# Side chains at the interface: a minibinder for sigma-54

Our target is RNA polymerase subunit sigma-54 from unclassified Bacteroidota, possibly a single domain of it.

Target sequence: MGVGAWAGNQSGLAVKYYAASATAYEAMLSREDGQLVALNAHLLREGPVPGSPLAFFAGVGVFAGLLDAGGSRLTFGPSGSAGLNFFSRRFEIFLQAVPHLQLSPTLDARLGLGAGLRYYF

Starting binder sequence: GFEEYPEELREYFRRYAEENGDDDEDEAEELYDKIGKAFIKLLISILERFAESGVNPEESRAIIRALEALL

Backbone model:
């Protein structure tokens, strides 16, 4: 299991568990200052970048959280996860985009962008 | 699990290098590490941009320090 963090326009904790060689579950607890605190759960598929030691990952899932929109309001919807990663010993370093499709309280879209690392124990 | 996938990626890259006439395993491993460090430096540069703009600067700097330790 990998435990780590990421930062960018959203920041927080990032946890990953490889269920199979190239399939993983991802959980993220992130905030966008003054706007959103969200918990995300994603299913990821991973593969090599052709001609490169980098890999890519892509996946889908859901988020739920609290949105600051004239007061604290429950927000939720589907979310995605995609990016590039690299493994060195027990570390994973990554660049990640996390699109959110907010279904509540109103229909809206948000994009998390950031970079981080995880340690696998 | 995690043990298998990183090794599969290294093997994939080694095979790719072999198919393009680069059979020296030490040279391929060296290139692997150089590209990894280049990726780390890219991530640091991106995070510095966020920190400079005032978006999550403390979190960005903490991750920059962790990435620098891997270089």
């Amino acid at each position: 299991m990998g435990v780590g963090a990421w930062a960018g326009n959203q920041s927080g904790l990032a946890v990953k568990y490889y269920a199979a060689s190239a399939t993983a579950y991802e959980a993220m607890l992130s905030r966008e200052d003054g706007q959103l605190v969200a918990l995300n759960a994603h299913l990821l598929r991973e593969g090599p970048v052709p001609g490169s030691p980098l890999a890519f990952f892509a996946g889908v899932g859901v988020f739920a959280g609290l949105l600051d929109a004239g007061g604290s309001r429950l927000t939720f919807g589907p979310s995605g996860s995609a990016g590039l990663n690299f493994f060195s010993r027990r570390f994973e370093i990554f660049l990640q985009a996390v699109p959110h499709l907010q279904l509540s309280p109103t229909l809206d879209a948000r994009l998390g962008l950031g970079a981080g690392l995880r340690y696998y124990f | 699990g995690f043990e298998e996938y990183p090794e599969e990626l290294r093997e994939y890259f080694r095979r790719y290098a072999e198919e393009n006439g680069d059979d020296d395993e030490d040279e391929a491993e060296e290139l692997y590490d150089k590209i990894g460090k280049a990726f780390i430096k890219l991530l640091i540069s991106i995070l510095e941009r966020f920190a400079e703009s005032g978006v999550n600067p403390e979190e960005s700097r903490a991750i920059i320090r962790a990435l620098e330790a891997l270089l």

Every structure and binding effect here is a computed prediction, with nothing measured.

## Trial 1: V55I and P57A

The variant with V55I and P57A shows essentially unchanged predicted binding. In the binder's loop, V55 rests against target N9, and the slightly larger isoleucine does the same. Position 57, in helix 3, has no steady hold on the target as either proline or alanine. We keep the starting design.

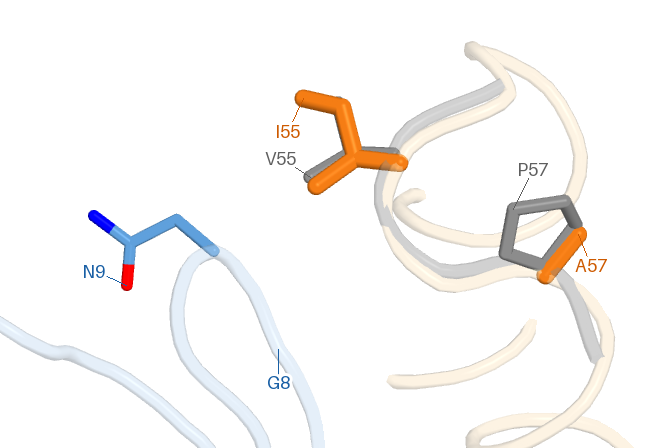
V55I and P57A near target G8 and N9, with old side chains gray, new ones orange and target residues blue. Each close-up shows one of several predicted models, with close polar atoms joined by dashes; some don't hold up in repeat predictions, and the text doesn't count them.

## Trial 2: L9Q and L43F

With L9Q and L43F, the binder is predicted to be far looser than the best design so far. L9, in helix 1, normally touches target P48, A55 and F87, while L43, in helix 2, meets target I93, F94, L95 and A115. The variant cannot be placed reliably. Glutamine may be too polar for the first patch, or phenylalanine too bulky for the second. We keep neither.

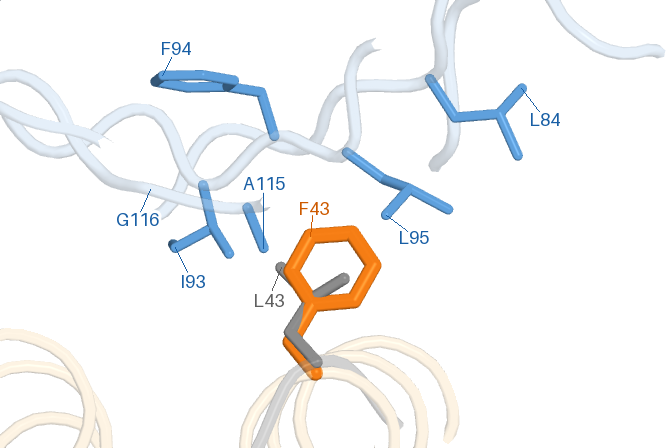
L43F among target I93, F94, L95 and A115.

## Trial 3: E3Y and F50Y

Next come E3Y and F50Y, and predicted affinity worsens. Binder E3 gives up its salt bridge to target R90 for a tyrosine that only grazes target F121. Y50 still lies against target G8 and N9, as F50 did. Binder F2 and Y5 also lose contacts, which suggests trouble in helix 1, though we cannot separate the changes. Both are dropped.

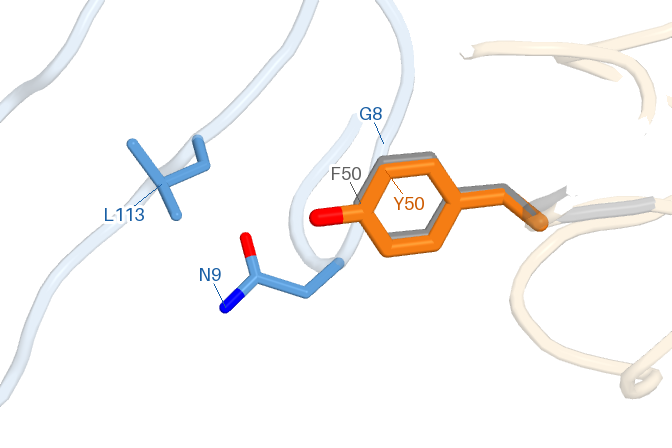
F50Y beside target G8, N9 and L113.

## Trial 4: Y32I and F50Q

Pairing Y32I with F50Q seems to hurt predicted binding badly. Binder Y32 lies against target P53 and F86 and hydrogen-bonds to the backbone of target F87. Isoleucine has neither its ring nor its hydroxyl, and glutamine removes another ring from the target's G8 and N9 loop. No dependable arrangement emerges, and either loss could be responsible. We leave both behind.

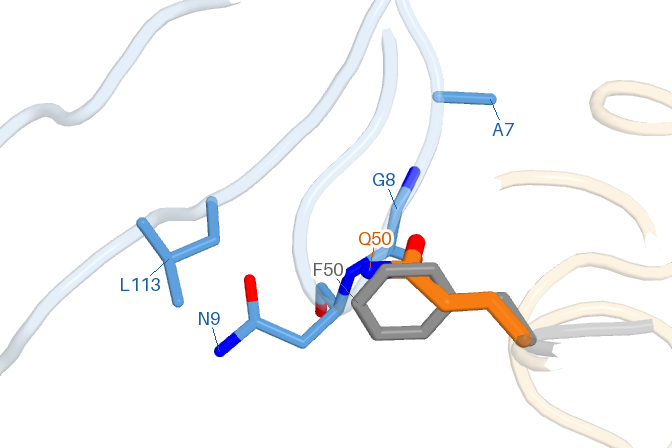
F50Q near target A7, G8, N9 and L113.

## Trial 5: E3L and L43V

The model says E3L with L43V weakens the interface. Leucine cannot form the salt bridge to target R90. The shorter valine still reaches target I93, but no longer F94, L95 or A115. Binder F2 loses contacts too, while helix 3 gains some and loses another. Lost charge pairing and thinner packing are both plausible causes, and the starting design stays.

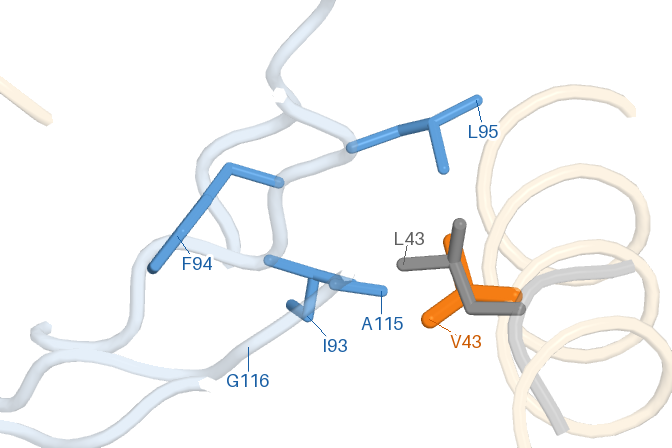
L43V with target I93, F94, L95 and A115.

## Trial 6: Y5Q and F50H

For Y5Q and F50H, the prediction is severely impaired binding. Consider what binder Y5 does: it touches target Y18, S21, A22, E46 and F87, and hydrogen-bonds to the backbone of G47. Glutamine probably cannot cover that surface, and histidine makes position 50 more polar. Without a trustworthy structure of the variant, this remains inference. We discard the pair.

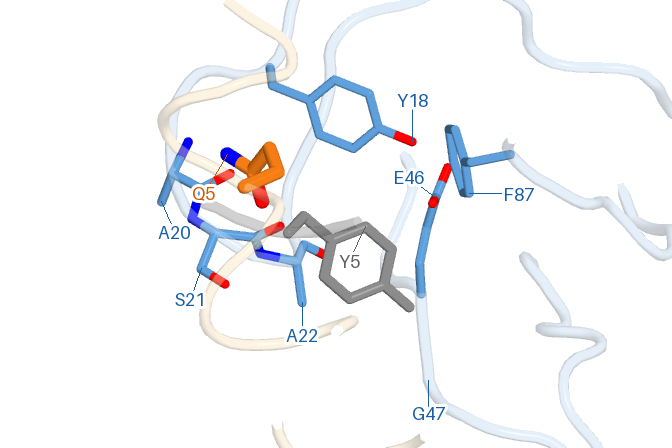
Y5Q laid onto the earlier design's pose, near target Y18, S21, G47 and F87.

## Trial 7: Y5L and I35L

The variant with Y5L and I35L shows greatly reduced predicted binding and finds no convincing fit. Leucine keeps position 5 hydrophobic but lacks tyrosine's flat ring and hydroxyl, so greasiness alone may not suffice. Yet I35L also reshapes a side chain that touches target P53, so we cannot blame position 5 alone. Neither change goes forward.

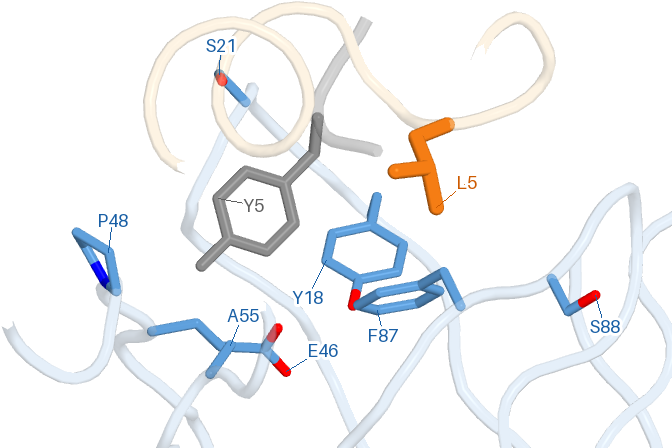
Y5L laid onto the earlier design's pose, near target Y18, E46, P48 and F87.

## Trial 8: E8D and I35V

With E8D and I35V, we expect binding on par with the best design so far. Both side chains shrink. D8 touches target S21 without the former hydrogen bond, while V35 keeps target P53 and adds L54. Binder Y16 gains a hydrogen bond to the backbone of target G51, but binder F2 loses target F87, R90 and Y120. Perhaps these shifts cancel. We stay with the starting design.

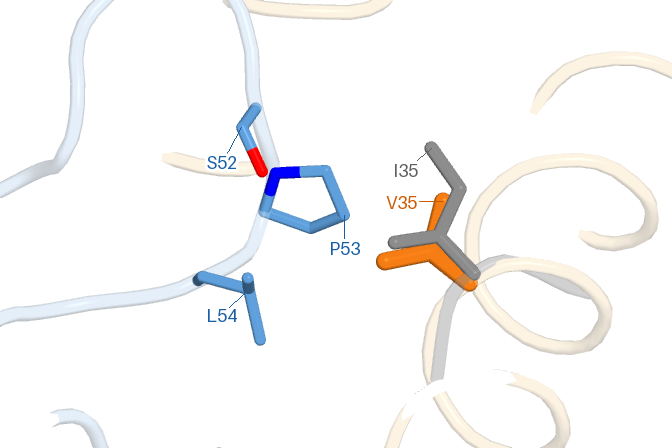
I35V beside target S52, P53 and L54.

## Trial 9: Y32F and I63P

Now take Y32F and I63P: predicted affinity falls sharply. Phenylalanine lacks the hydroxyl for bonding to the backbone of target F87. Binder I63 had covered target A5, W6, A7 and G116, and proline, with no backbone amide hydrogen, may disrupt helix 3 there. The variant's placement is too uncertain to tell which matters more. Both are set aside.

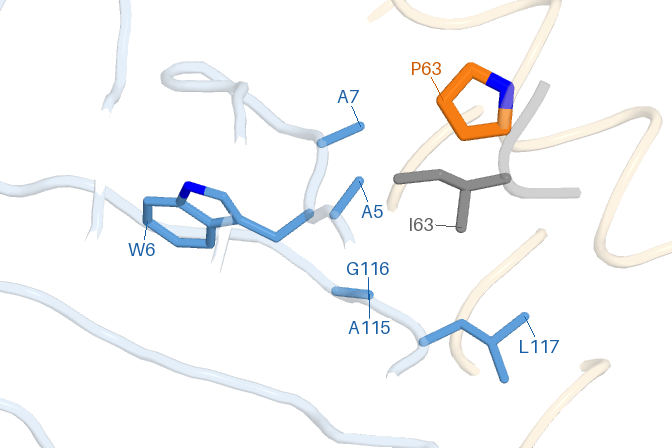
I63P near target A5, W6, A7 and G116.

## Trial 10: F39Y and L67F

Combining F39Y with L67F seems to help predicted binding. Y39 keeps target L54, L84, F86 and I93, and trades packing against N85, F94 and L95 for hydrogen bonds to the backbone of L84 and L95. Where binder L67 reached only target I93, F67 also spreads over A115, G116 and L117. The small alanine and glycine plausibly leave room for a ring.

Binder L70 gains target I93, while binder L43 and I46 lose some packing. We cannot divide the credit, and both changes enter the best design so far.

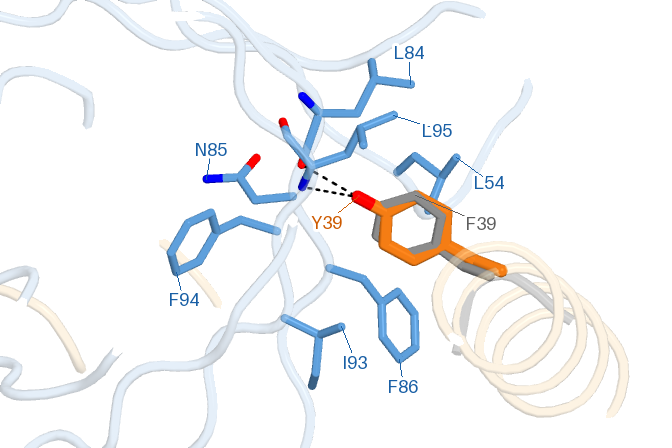
F39Y among target L54, L84, F86, I93 and L95.

## Trial 11: L43M and F67V

According to the model, L43M with F67V greatly weakens the interface, leaving no clear bound arrangement. Valine is probably too short to span target I93, A115, G116 and L117 as the ring did. Methionine, being more flexible than leucine, may also sit less snugly against target L95 and A115. We retain L43 and F67.

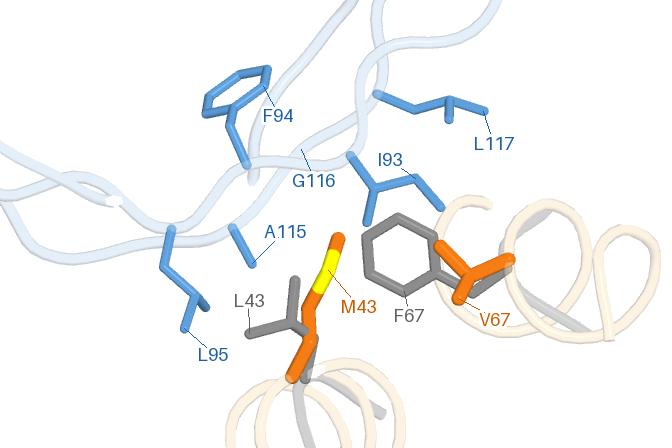
L43M and F67V near target I93, L95, A115 and L117.

## Trial 12: V55H and I63D

For V55H and I63D, computed binding is heavily impaired. In the best design so far, binder V55 touches target N9, and I63 touches target A5 and L117. Aspartate would put a charge against those nonpolar side chains, a likely penalty, though histidine may contribute. We have no reliable contacts for the variant, and we keep neither change.

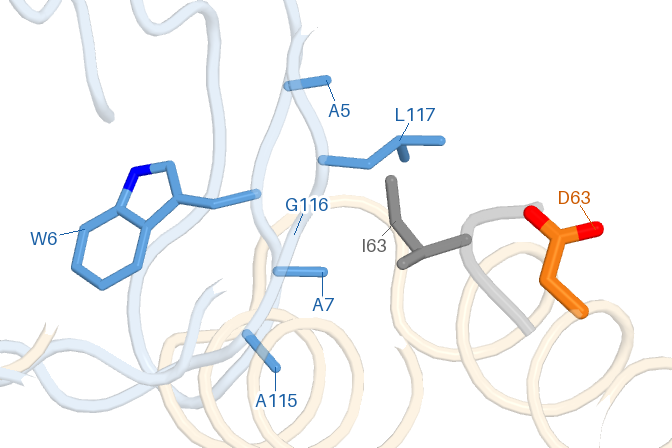
I63D laid onto the earlier design's pose, near target A5, W6 and L117.

## Trial 13: E3R and E59K

The variant with E3R and E59K shows much weaker predicted binding. Both changes reverse a charge, removing the salt bridges from binder E3 to target R90 and from binder E59 to target R31. K59 does gain a hydrogen bond to target S11, but binder F2 and Y5 lose contacts. Positive charges probably suit these arginine neighborhoods poorly, and both glutamates stay.

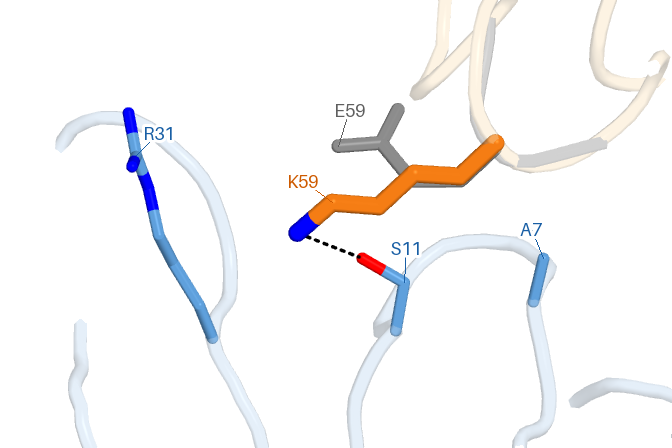
E59K with target A7, S11 and R31.

## Trial 14: Y32V and Y39D

With Y32V and Y39D, the binder is expected to be far looser than the best design so far. Helix 2 loses two rings that both touch target F86, along with their hydrogen bonds to the target backbone. Aspartate would also face the oily target residues L54, L84 and I93, presumably at a cost. The model cannot settle on a complex, and we drop the pair.

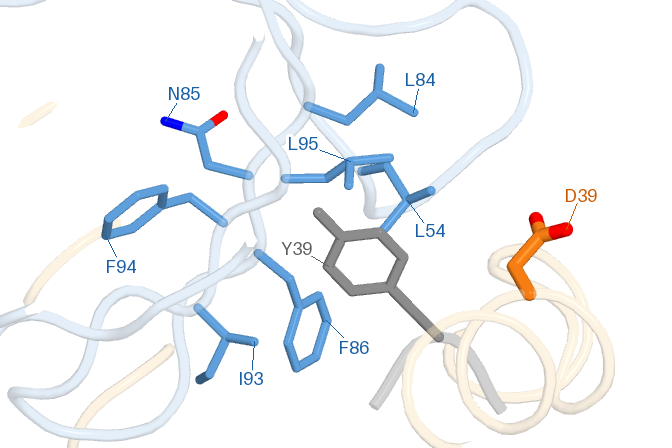
Y39D laid onto the earlier design's pose, near target L54, L84, F86 and I93.

## Trial 15: P6S and Y39F

Next are P6S and Y39F, and predicted affinity improves. Restoring phenylalanine gives up the backbone hydrogen bonds but recovers packing against target N85, F94 and L95. Binder L43 regains target F94, and binder I46 regains target L95. This patch may favor close nonpolar packing over a hydroxyl.

S6 touches target F87 just as proline did, so its contacts reveal no advantage, although it could still contribute. We carry both changes forward, alongside F67.

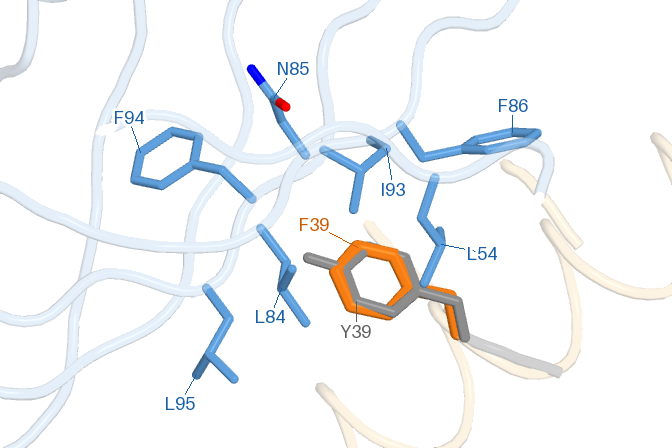
Y39F among target L84, N85, F86, F94 and L95.

## Trial 16: E8P and I63L

Together, E8P and I63L appear very damaging to predicted binding. Proline loses the hydrogen bond to target S21 and may strain helix 1. L63 keeps target W6 and picks up A7, but lets go of A5 and L117. Binder Y12, A66 and L70 also lose contacts, suggesting that helices 1 and 3 both sit less well. Neither change is kept.

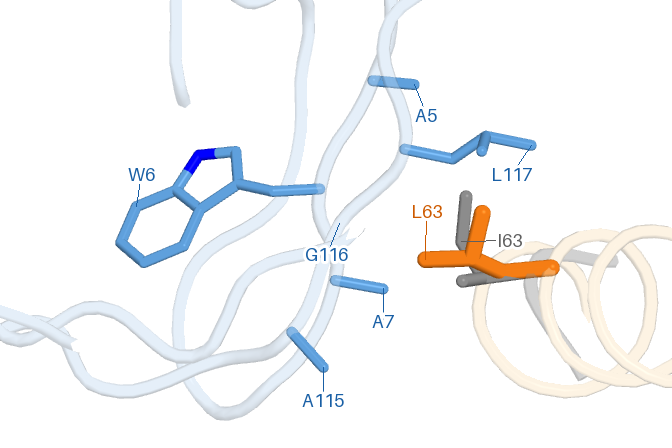
I63L near target A5, W6, A7 and L117.

## Trial 17: E8L and Y32P

The model says E8L with Y32P weakens the interface. L8 merely brushes target S21, where glutamate made a hydrogen bond. P32 retains target P53 but loses F86 and the bond to the backbone of F87. Those losses could explain the decline, though the contacts do not tell us why a proline within a helix costs no more. We adopt neither.

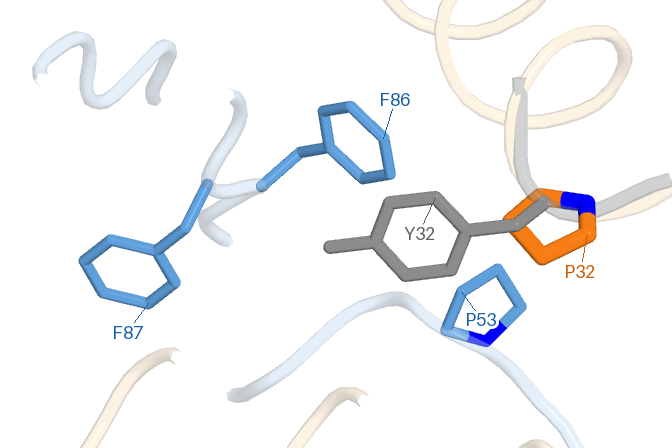
Y32P beside target P53, F86 and F87.

## What this target wants from a binder

The best design overall comes from trial 15. It differs from the start by P6S and L67F, with better predicted binding and a confidently modelled interface.

Final binder sequence: GFEEYSEELREYFRRYAEENGDDDEDEAEELYDKIGKAFIKLLISILERFAESGVNPEESRAIIRAFEALL

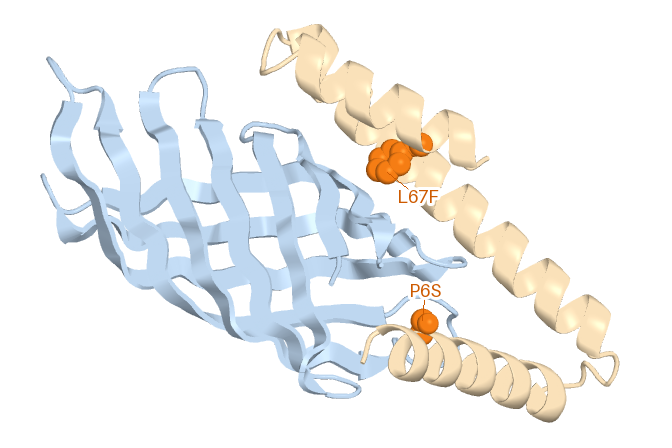
The whole final complex, with the target pale blue, the binder pale orange and the side chains changed by P6S and L67F as orange spheres.

Because the changes come in pairs, our lessons about single positions are inferences. The predictions favor a hydrophobic center: binder F39 against the target patch around L84, F86 and I93, L43 beside target L95 and A115, and F67 across target I93 and A115 to L117. Nearby, they favor isoleucine at binder position 63.

Around that center, they favor tyrosines at binder positions 5 and 32, combining ring packing with hydrogen bonds to the target backbone, plus nonpolar L9 and F50. Glutamates suit positions 3 and 59, near target arginines, although only E3 keeps its salt bridge in the final model. Serine is accommodated at position 6, and the conservative changes E8D, I35V and V55I appear tolerated.

What should we avoid? The predictions argue against charges on the hydrophobic patches, positive side chains facing the target's arginines, new prolines within helices and the removal of interface rings. Even modest reshaping at positions 43 and 63 accompanies weaker predicted binding, so this target appears to want the shape of a side chain matched as closely as its chemistry.